Interviewer: The target is a DUF1844 domain-containing protein from Actinomycetota.

Target sequence: MSSFWTPSGEHEISRDSGDAPPPNPVPDFNGETDVDPETSAAMEQQLREAQDQLLSVPAGQIVANHVIGLFELAALHLRVDPPNLDEARLPIDAMGVLVEQLGDQLSEHQTLAAALQQIRLAYVEVQNEVLGDSDEEISD

Starting binder: SPSLREQRRRQLITIIRRFISFLRRLVERLRREMRRSGGGSSSIVASYIREIEIYIEILKELLASL

A model of the two together, with the target as the first chain:
Amino acid sequence: MSSFWTPSGEHEISRDSGDAPPPNPVPDFNGETDVDPETSAAMEQQLREAQDQLLSVPAGQIVANHVIGLFELAALHLRVDPPNLDEARLPIDAMGVLVEQLGDQLSEHQTLAAALQQIRLAYVEVQNEVLGDSDEEISD
Amino acid sequence: SPSLREQRRRQLITIIRRFISFLRRLVERLRREMRRSGGGSSSIVASYIREIEIYIEILKELLASL
């Protein structure tokens, strides 16, 4: 397995951090370099700025965003026709681990815990409908 | 019972609205940090904001289905 996880073929990030004034927009289509130095330096500066911007956000907010994503993924799988219980189970279980283990380290922990309870109930209700059980549990 | 179903629906509405509010605040925080960098936004942060905005749209669709 090669280690080629570059986001794009034209944007390698293996270069060191350089200052990025773009002194000359001379095209390099006649050059023999793949990327001119000023474009490469500008990309590296933008990456460092993006890293700093993300690092300025408390990790509990970033992780909470991802937990909301797990809730949404589970909800989507439960809503499709026919419901995909197998694909809904993993995001529900992942959400449960994060909510239960991290507690108030998560931003919005109380809301996330309530959402976990609701998606677990929804899973059981869909499971009962798929197995032919009564819908009376939903009406209760 | 109808009251339990309605209570659960109201809880879901509250949860989803709180998620939308939180995600909007996160987007605004990221946009503010991008503006402090001189307006030159990295494609990484802009792409992350777009993913959060997709999460918001999914939540709005879930809300509409209730």
């Amino acid at each position: 397995m090669s280690s080629f996880w570059t986001p794009s073929g034209e944007h390698e990030i293996s270069r060191d951090s350089g200052d990025a004034p773009p002194p000359n927009p001379v095209p390099d289509f006649n050059g023999e370099t793949d990327v001119d130095p000023e474009t490469s330096a500008a990309m590296e500066q933008q990456l460092r700025e993006a890293q700093d911007q993300l690092l300025s956000v408390p990790a509990g907010q970033i992780v909470a965003n991802h937990v909301i994503g797990l809730f949404e993924l589970a909800a989507l799988h439960l809503r499709v026709d026919p419901p995909n219980l197998d694909e809904a189970r993993l995001p529900i279980d992942a959400m449960g681990v994060l909510v239960e283990q991290l507690g108030d380290q998560l931003s919005e922990h109380q809301t996330l815990a309530a959402a976990l309870q609701q998606i677990r109930l929804a899973y059981v209700e869909v499971q009962n409908e798929v197995l032919g059980d009564s819908d009376e549990e939903i009406s209760d | 019972s109808p009251s339990l179903r309605e209570q659960r629906r109201r809880q879901l509405i509250t949860i989803i609205r709180r998620f939308i509010s939180f995600l909007r605040r996160l987007v605004e925080r990221l946009r503010r940090e991008m503006r402090r960098s001189g307006g030159g936004s990295s494609s990484i942060v802009a792409s992350y904001i777009r993913e959060i905005e997709i999460y918001i749209e999914i939540l709005k669709e879930l809300l509409a289905s209730l």

Designer: Every structure and binding effect here is computed, not measured.

Interviewer: Explain briefly how F22L, in the binder's first helix, changes binding.

Designer: It is predicted to erode binding. Phe22 rests against the target's Gln61, Ala64, Ile68, Ser107 and Glu108, whereas the leucine variant has no reliable placement. Leucine may be too small to span that patch. The starting design remains the baseline.

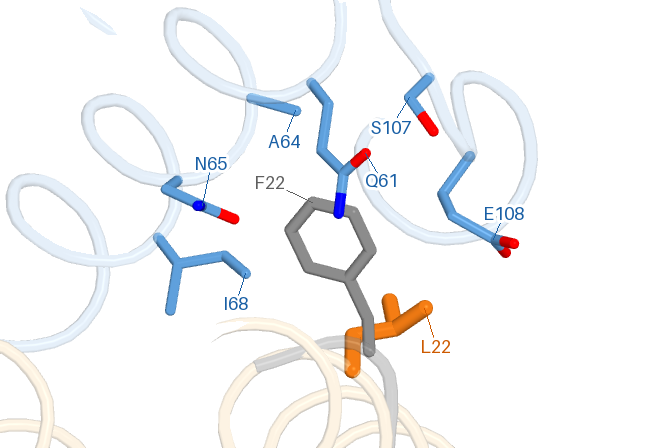
F22L near the target's Ala64, Ile68 and Glu108, with the old side chain gray, the new one orange and target residues blue. In every panel, a dashed line is a polar contact in that particular model; the discussion ignores those that don't recur across predictions.

Interviewer: Does pairing F19M in the first helix with S43K in the second sacrifice binding strength?

Designer: No, predicted strength improves, and this becomes the baseline. Met19 keeps the ring's contacts with the target's Ile68, Phe71 and Leu112 but gives up Thr111 and Ala115. Lys43 grazes the target's Gln46, where serine had no lasting partner, and binder Phe22 leaves target Ser107. Flexible methionine may fit this hydrophobic patch better, but neither substitution is tested alone.

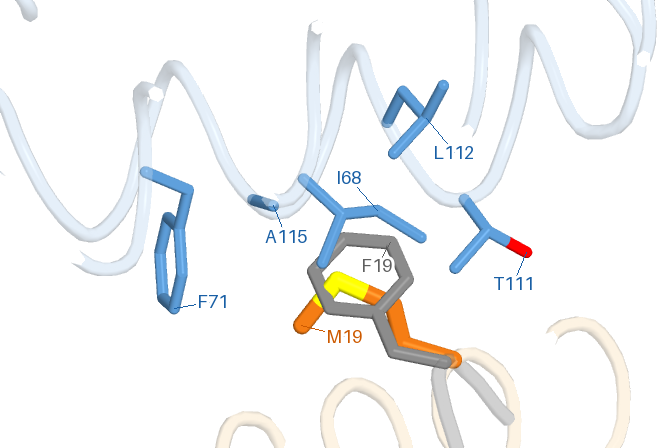
F19M beside the target's Ile68, Phe71 and Leu112.

Interviewer: Is the variant with I15A and F22H, both in the first helix, an upgrade or a downgrade?

Designer: A large predicted downgrade, with no dependable pose. Alanine shortens a side chain that covered the target's Ala114 and Ala115, while histidine puts a smaller, polar ring at position 22. Both plausibly weaken hydrophobic packing.

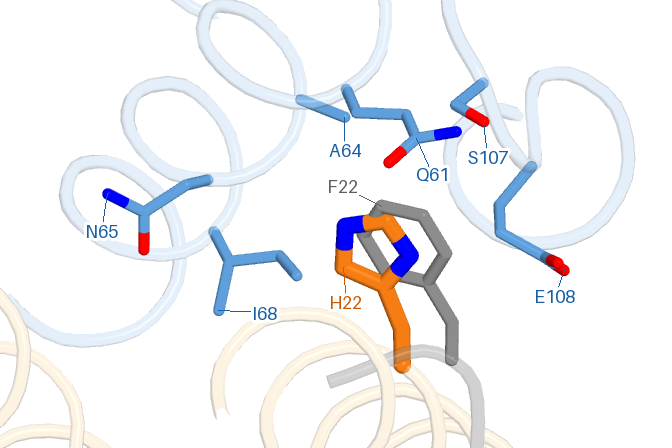
F22H near the target's Gln61, Ala64, Ile68 and Glu108.

Interviewer: Would F22Q alone help or hurt the interaction?

Designer: Hurt, by the predictions. Gln22 holds on to the target's Glu108 but loses Gln61, Ala64 and Ile68. Binder Met19 and Tyr48 also part from target Leu112 and His66, respectively. An amide seems a poor replacement for a broad nonpolar ring.

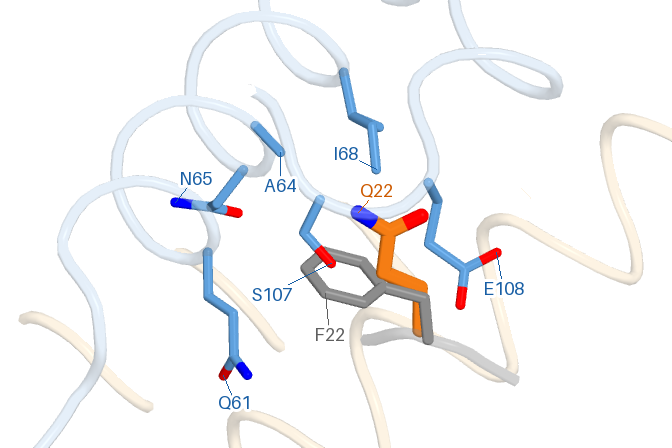
F22Q with the target's Gln61, Ala64, Ile68 and Glu108.

Interviewer: How do L26V in the first helix and Y55F in the second change binding?

Designer: They sharply erode predicted binding, and the pose becomes uncertain. Leu26 and Tyr55 both lie against the target's Asn65, and Tyr55 also meets its Gly69 and Glu72. Valine has less reach and suits helices less well, while phenylalanine lacks the hydroxyl. Either could be responsible.

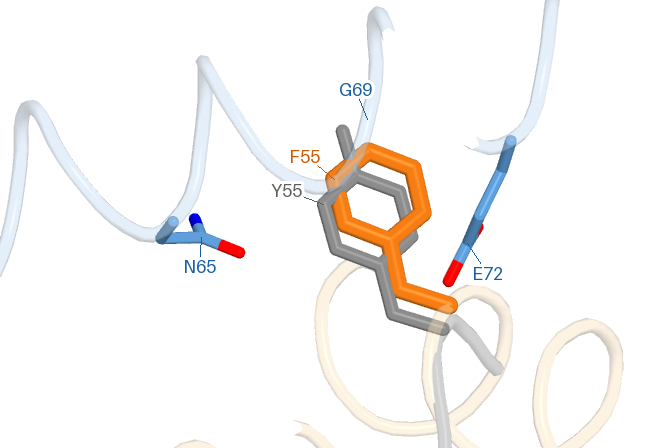
Y55F near the target's Asn65, Gly69 and Glu72.

Interviewer: Does E33A, late in the first helix, sacrifice binding strength?

Designer: No, computed strength rises, giving a new baseline. Glu33 touched the target's Gln53 and Ser56, while Ala33 keeps only Gln53. Binder Arg29 also loses its hydrogen bond to the backbone of target Ser56. These losses don't explain the gain, though alanine may stabilize the helix or avoid the cost of partly burying a charge.

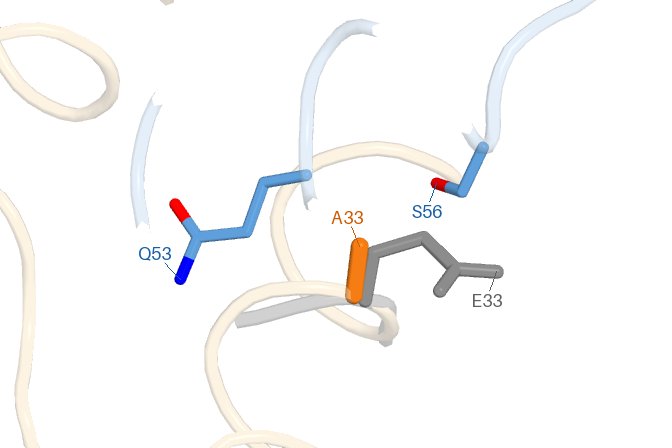
E33A beside the target's Gln53 and Ser56.

Interviewer: Is I15V with R25E, both in the first helix, an upgrade or a downgrade?

Designer: A predicted downgrade. Val15 still covers the target's Ala114 and Ala115, and binder Met19 picks up that same Ala115. However, Arg25's salt bridge to target Glu108 disappears, and Glu25 finds no stable partner. Putting a negative charge near another is the likelier culprit, although valine may contribute.

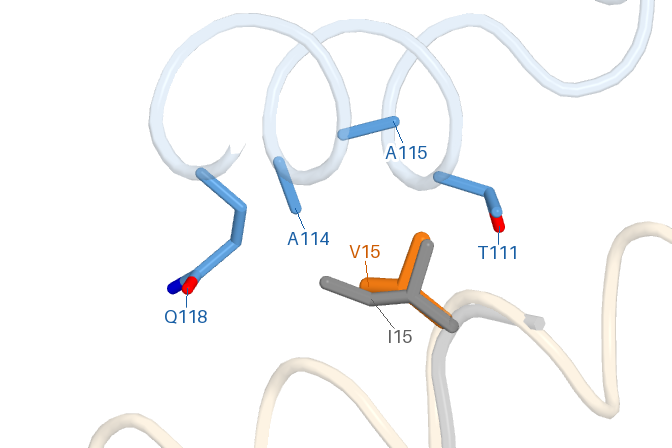
I15V beside the target's Ala114 and Ala115.

Interviewer: Would L12Q, in the first helix, together with F22L help or hurt?

Designer: Hurt considerably, in the model. Gln12 retains leucine's contact with the target's Gln118 and adds a hydrogen bond to it, while binder Met19 gains target Ala115. Leu22 keeps the target's Ala64 and Glu108 but loses Gln61 and Ile68. That fits the earlier setback from F22L alone, and the new hydrogen bond does not rescue it.

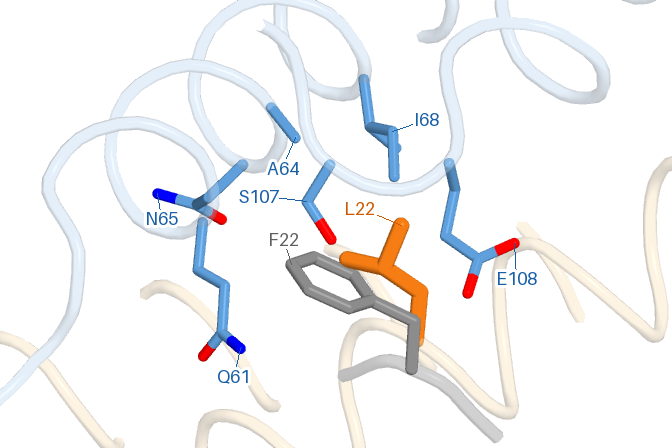
F22L with the target's Gln61, Ala64, Ile68 and Glu108.

Interviewer: What do R18F and L30F, along the first helix, do to binding?

Designer: They weaken predicted binding. Phe18 only brushes the target's Thr111, which arginine lay against. Phe30 extends leucine's contact with target Val57 to Leu54 and Ile62, but binder Met19 and Leu59 lose target Leu112 and Phe71, respectively. Added bulk in one place may unseat the binder elsewhere.

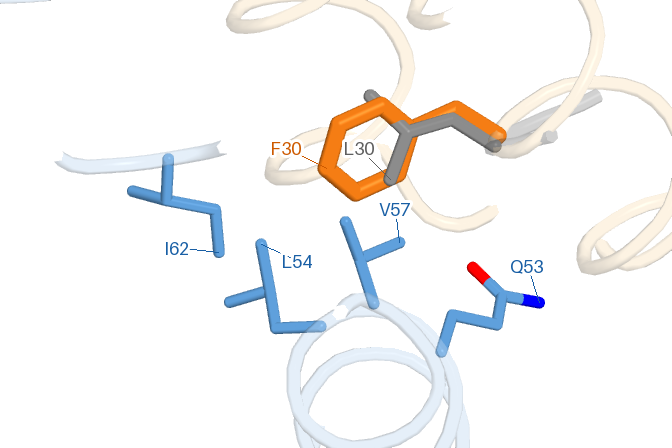
L30F beside the target's Leu54, Val57 and Ile62.

Interviewer: Do S42H in the connecting loop and L62Q in the second helix sacrifice binding strength?

Designer: Yes, predicted strength falls. His42 keeps serine's contact with the target's Ala50, leans on Gln46 and hydrogen-bonds to the backbone of Gln46 and Leu47. But where Leu62 sat against target Ala75 and Arg79, Gln62 merely skims them, along with Phe71 and Glu72. Binder Met19 and Leu59 lose the same partners as in the previous variant. Looser packing may outweigh the loop's new bonds.

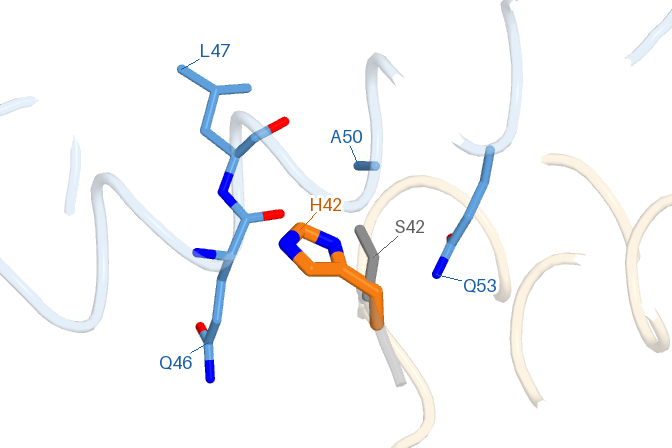
S42H beside the target's Gln46, Leu47 and Ala50.

Interviewer: Is L12Y with M19I an upgrade or a downgrade?

Designer: A downgrade, as modelled. Tyr12 adds the target's Phe71 to its Gln118 contact, but Ile19 keeps only Ile68, losing Phe71 and Leu112. Binder Leu23 and Leu62 also leave target Asn65 and Ala75, respectively. Isoleucine, branched close to the backbone, probably lacks methionine's reach, though tyrosine could share the blame.

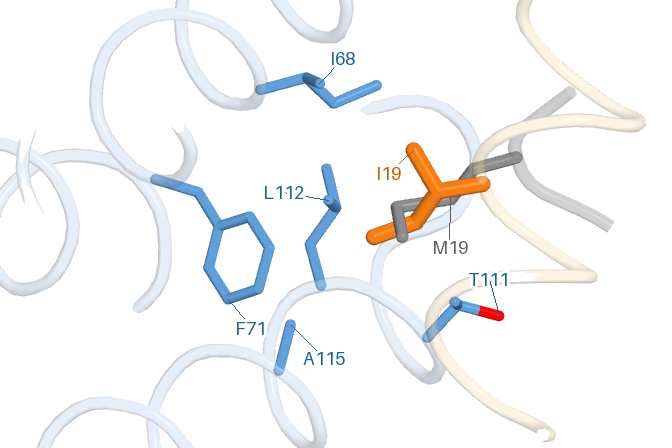
M19I with the target's Ile68, Phe71 and Leu112.

Interviewer: Would I15Y help or hurt?

Designer: It is expected to hurt. Tyr15 keeps the target's Ala114 and reaches Thr111 and Gln118, but leaves Ala115. Binder Leu12 shifts from target Gln118 to Phe71. The surface formed by those small alanines seems to prefer a compact side chain to a large ring.

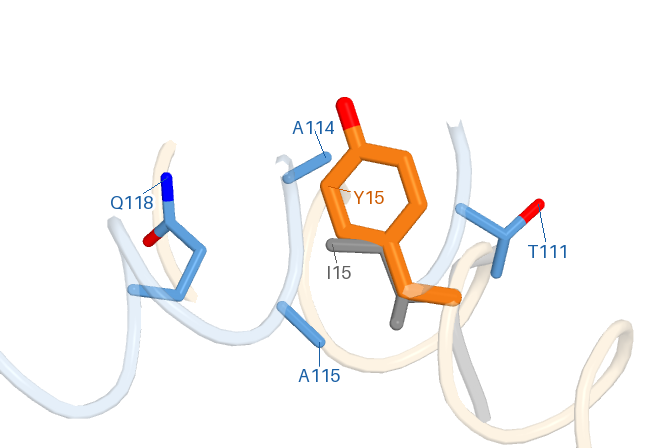
I15Y among the target's Thr111, Ala114, Ala115 and Gln118.

Interviewer: How does R18K change binding?

Designer: It leaves predicted binding about as is. Lysine lies against the target's Thr111 just as arginine did, and both offer a long, flexible chain with a positive tip. The baseline keeps Arg18.

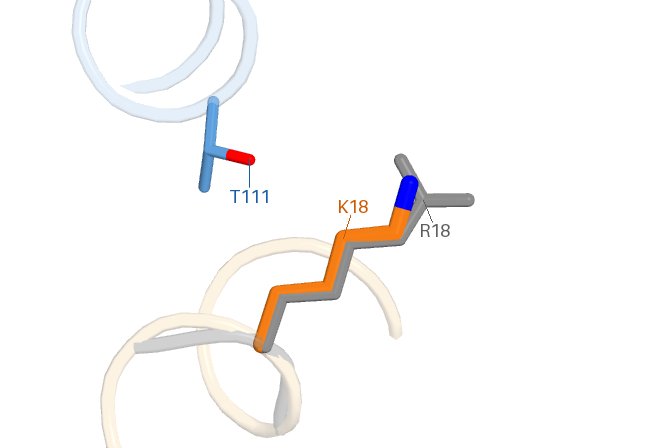
R18K beside the target's Thr111, with the old binder laid onto the new pose.

Interviewer: Does L23F, in the first helix, sacrifice binding strength?

Designer: Yes, a great deal of predicted strength. Phe23 meets the target's Asn65 and Ile68, as leucine did, but other contacts open up: binder Met19 loses target Leu112, Tyr48 loses His66, and Tyr55 loses Asn65. With both binder helices affected, the ring may be acting as a wedge.

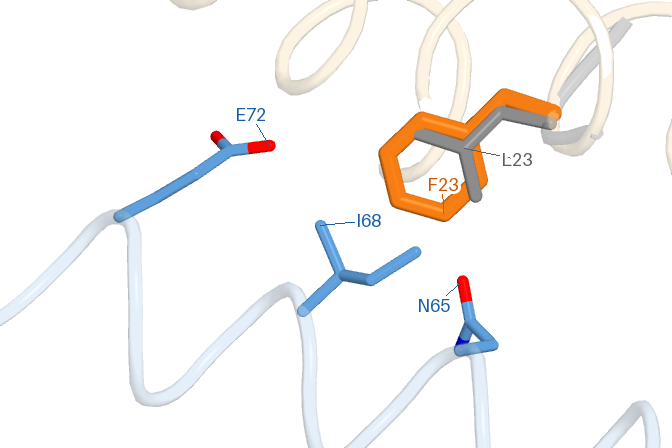
L23F near the target's Asn65, Ile68 and Glu72.

Interviewer: Is the loop variant with S37H and S42N an upgrade or a downgrade?

Designer: A predicted upgrade, and the new baseline. His37 trades serine's hydrogen bond to the target's Gln53 for packing against Asp52 and Gln53. Asn42 stays on target Ala50 and adds hydrogen bonds to Gln46, including its backbone. An amide, which can both donate and accept, plausibly suits this polar edge, though the credit can't be divided between the substitutions.

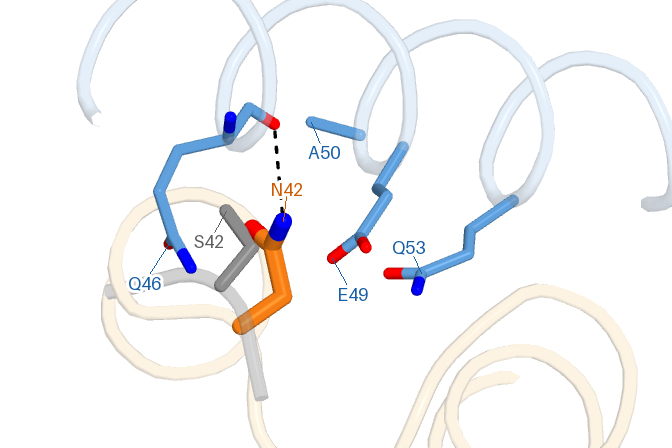
S42N beside the target's Gln46, Ala50 and Gln53.

Interviewer: Would S47A, in the second helix, help or hurt?

Designer: Neither, really, in the predictions. Serine and alanine both lack a consistent target contact here, so the interface has little reason to respond. Ser47 stays.

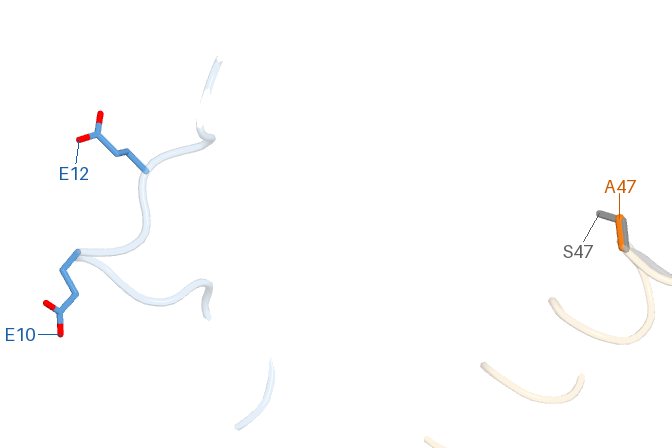
S47A shown with the target's Glu10 and Glu12.

Interviewer: How do R8N in the first helix and I54T in the second change binding?

Designer: Predicted binding hardly moves, and the baseline stands. Asn8 gives up arginine's salt bridge to the target's Glu125 and only grazes Gln118 and Leu121, while binder Ile15 loses a contact with target Gln118. Position 54 has no regular partner before or after. The salt bridge looks dispensable, perhaps because it lies at the interface's rim.

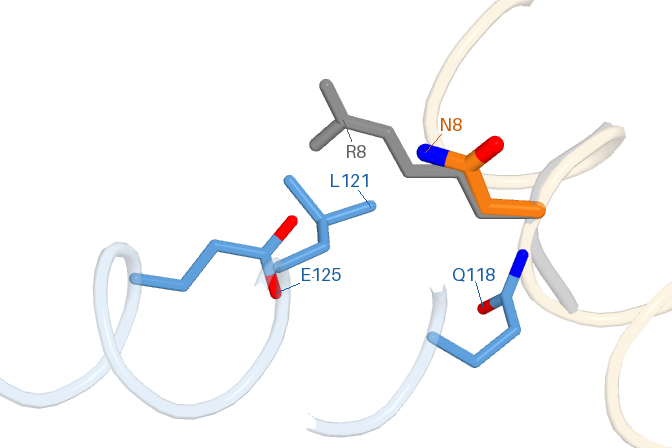
R8N near the target's Gln118, Leu121 and Glu125.

Interviewer: Does Y55M sacrifice binding strength?

Designer: No, modelled strength improves, and the baseline takes it on. Met55 keeps the target's Asn65 and Glu72 and exchanges Gly69 for Ile68. Binder His37 gains a backbone hydrogen bond to target Gln53, while binder Tyr48 leaves target His66. A flexible chain may settle against the hydrophobic Ile68 more easily than a rigid ring. Tyrosine's hydroxyl is evidently not required.

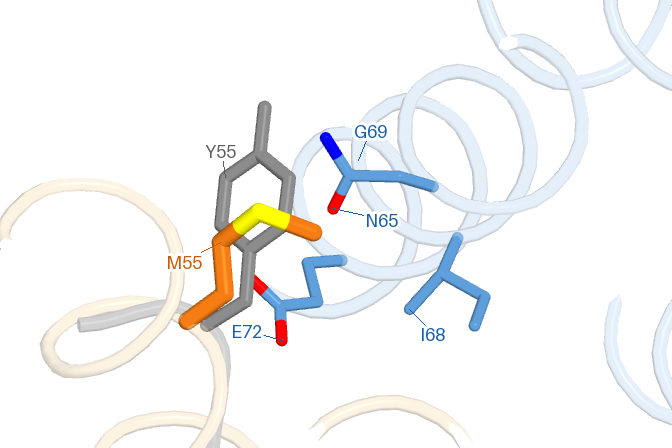
Y55M among the target's Asn65, Ile68, Gly69 and Glu72.

Interviewer: Is R10Q with L12M, both in the first helix, an upgrade or a downgrade?

Designer: Neither; the predictions show a sideways move, so neither substitution is kept. Position 10 has no lasting target contact in either form. Met12 keeps the target's Gln118 and adds Phe71, while binder His37 loses its backbone hydrogen bond to target Gln53. These changes may offset each other, or simply matter little.

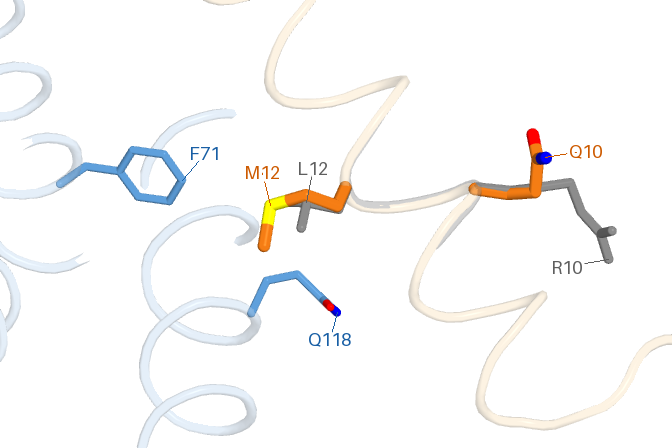
L12M and R10Q with the target's Phe71 and Gln118, the old binder laid onto the new pose.

Interviewer: Which design comes out best overall?

Designer: The one carrying F19M, E33A, S37H, S42N, S43K and Y55M. It is predicted to bind far better than the start, with a confidently modelled interface.

Final binder: SPSLREQRRRQLITIIRRMISFLRRLVERLRRAMRRHGGGSNKIVASYIREIEIMIEILKELLASL

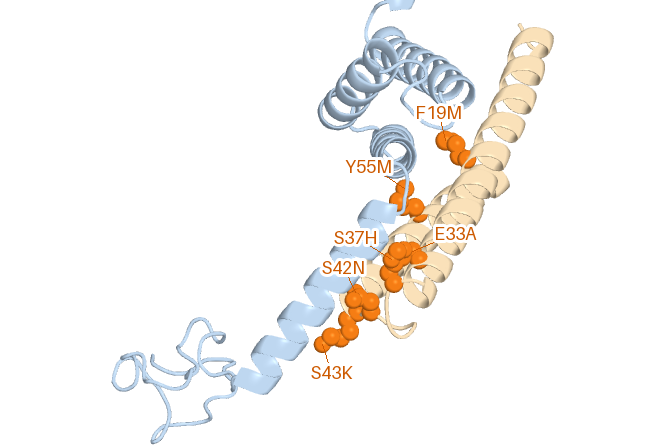
The whole final complex, with the target pale blue, the binder pale orange and side chains that differ from the start as orange spheres.

Interviewer: What does this target want from a binder?

Designer: The predictions favor well-fitted hydrophobic side chains around the target's Ile68. On the binder, that means phenylalanine at 22, leucine at 23 and flexible methionines at 19 and 55. Compact Ile15 suits the target's Ala114 and Ala115. The evidence is clearest for positions 15, 22, 23 and 55, where substitutions appear alone.

Around that core, they favor alanine over glutamate at 33. Paired substitutions suggest, less firmly, keeping Leu26, keeping Arg25 opposite target Glu108, and keeping Leu62 against target Ala75 and Arg79. They also support His37 and Asn42 in the loop and Lys43 just after it, along the target's stretch from Gln46 to Gln53. Binder positions 8, 10, 12, 18, 47 and 54 each tolerate at least one alternative.

They disfavor smaller or polar residues at 22, large rings at 15 or 23, and probably a negative charge at 25. Extra contacts alone do not ensure better predicted binding, especially when packing loosens elsewhere.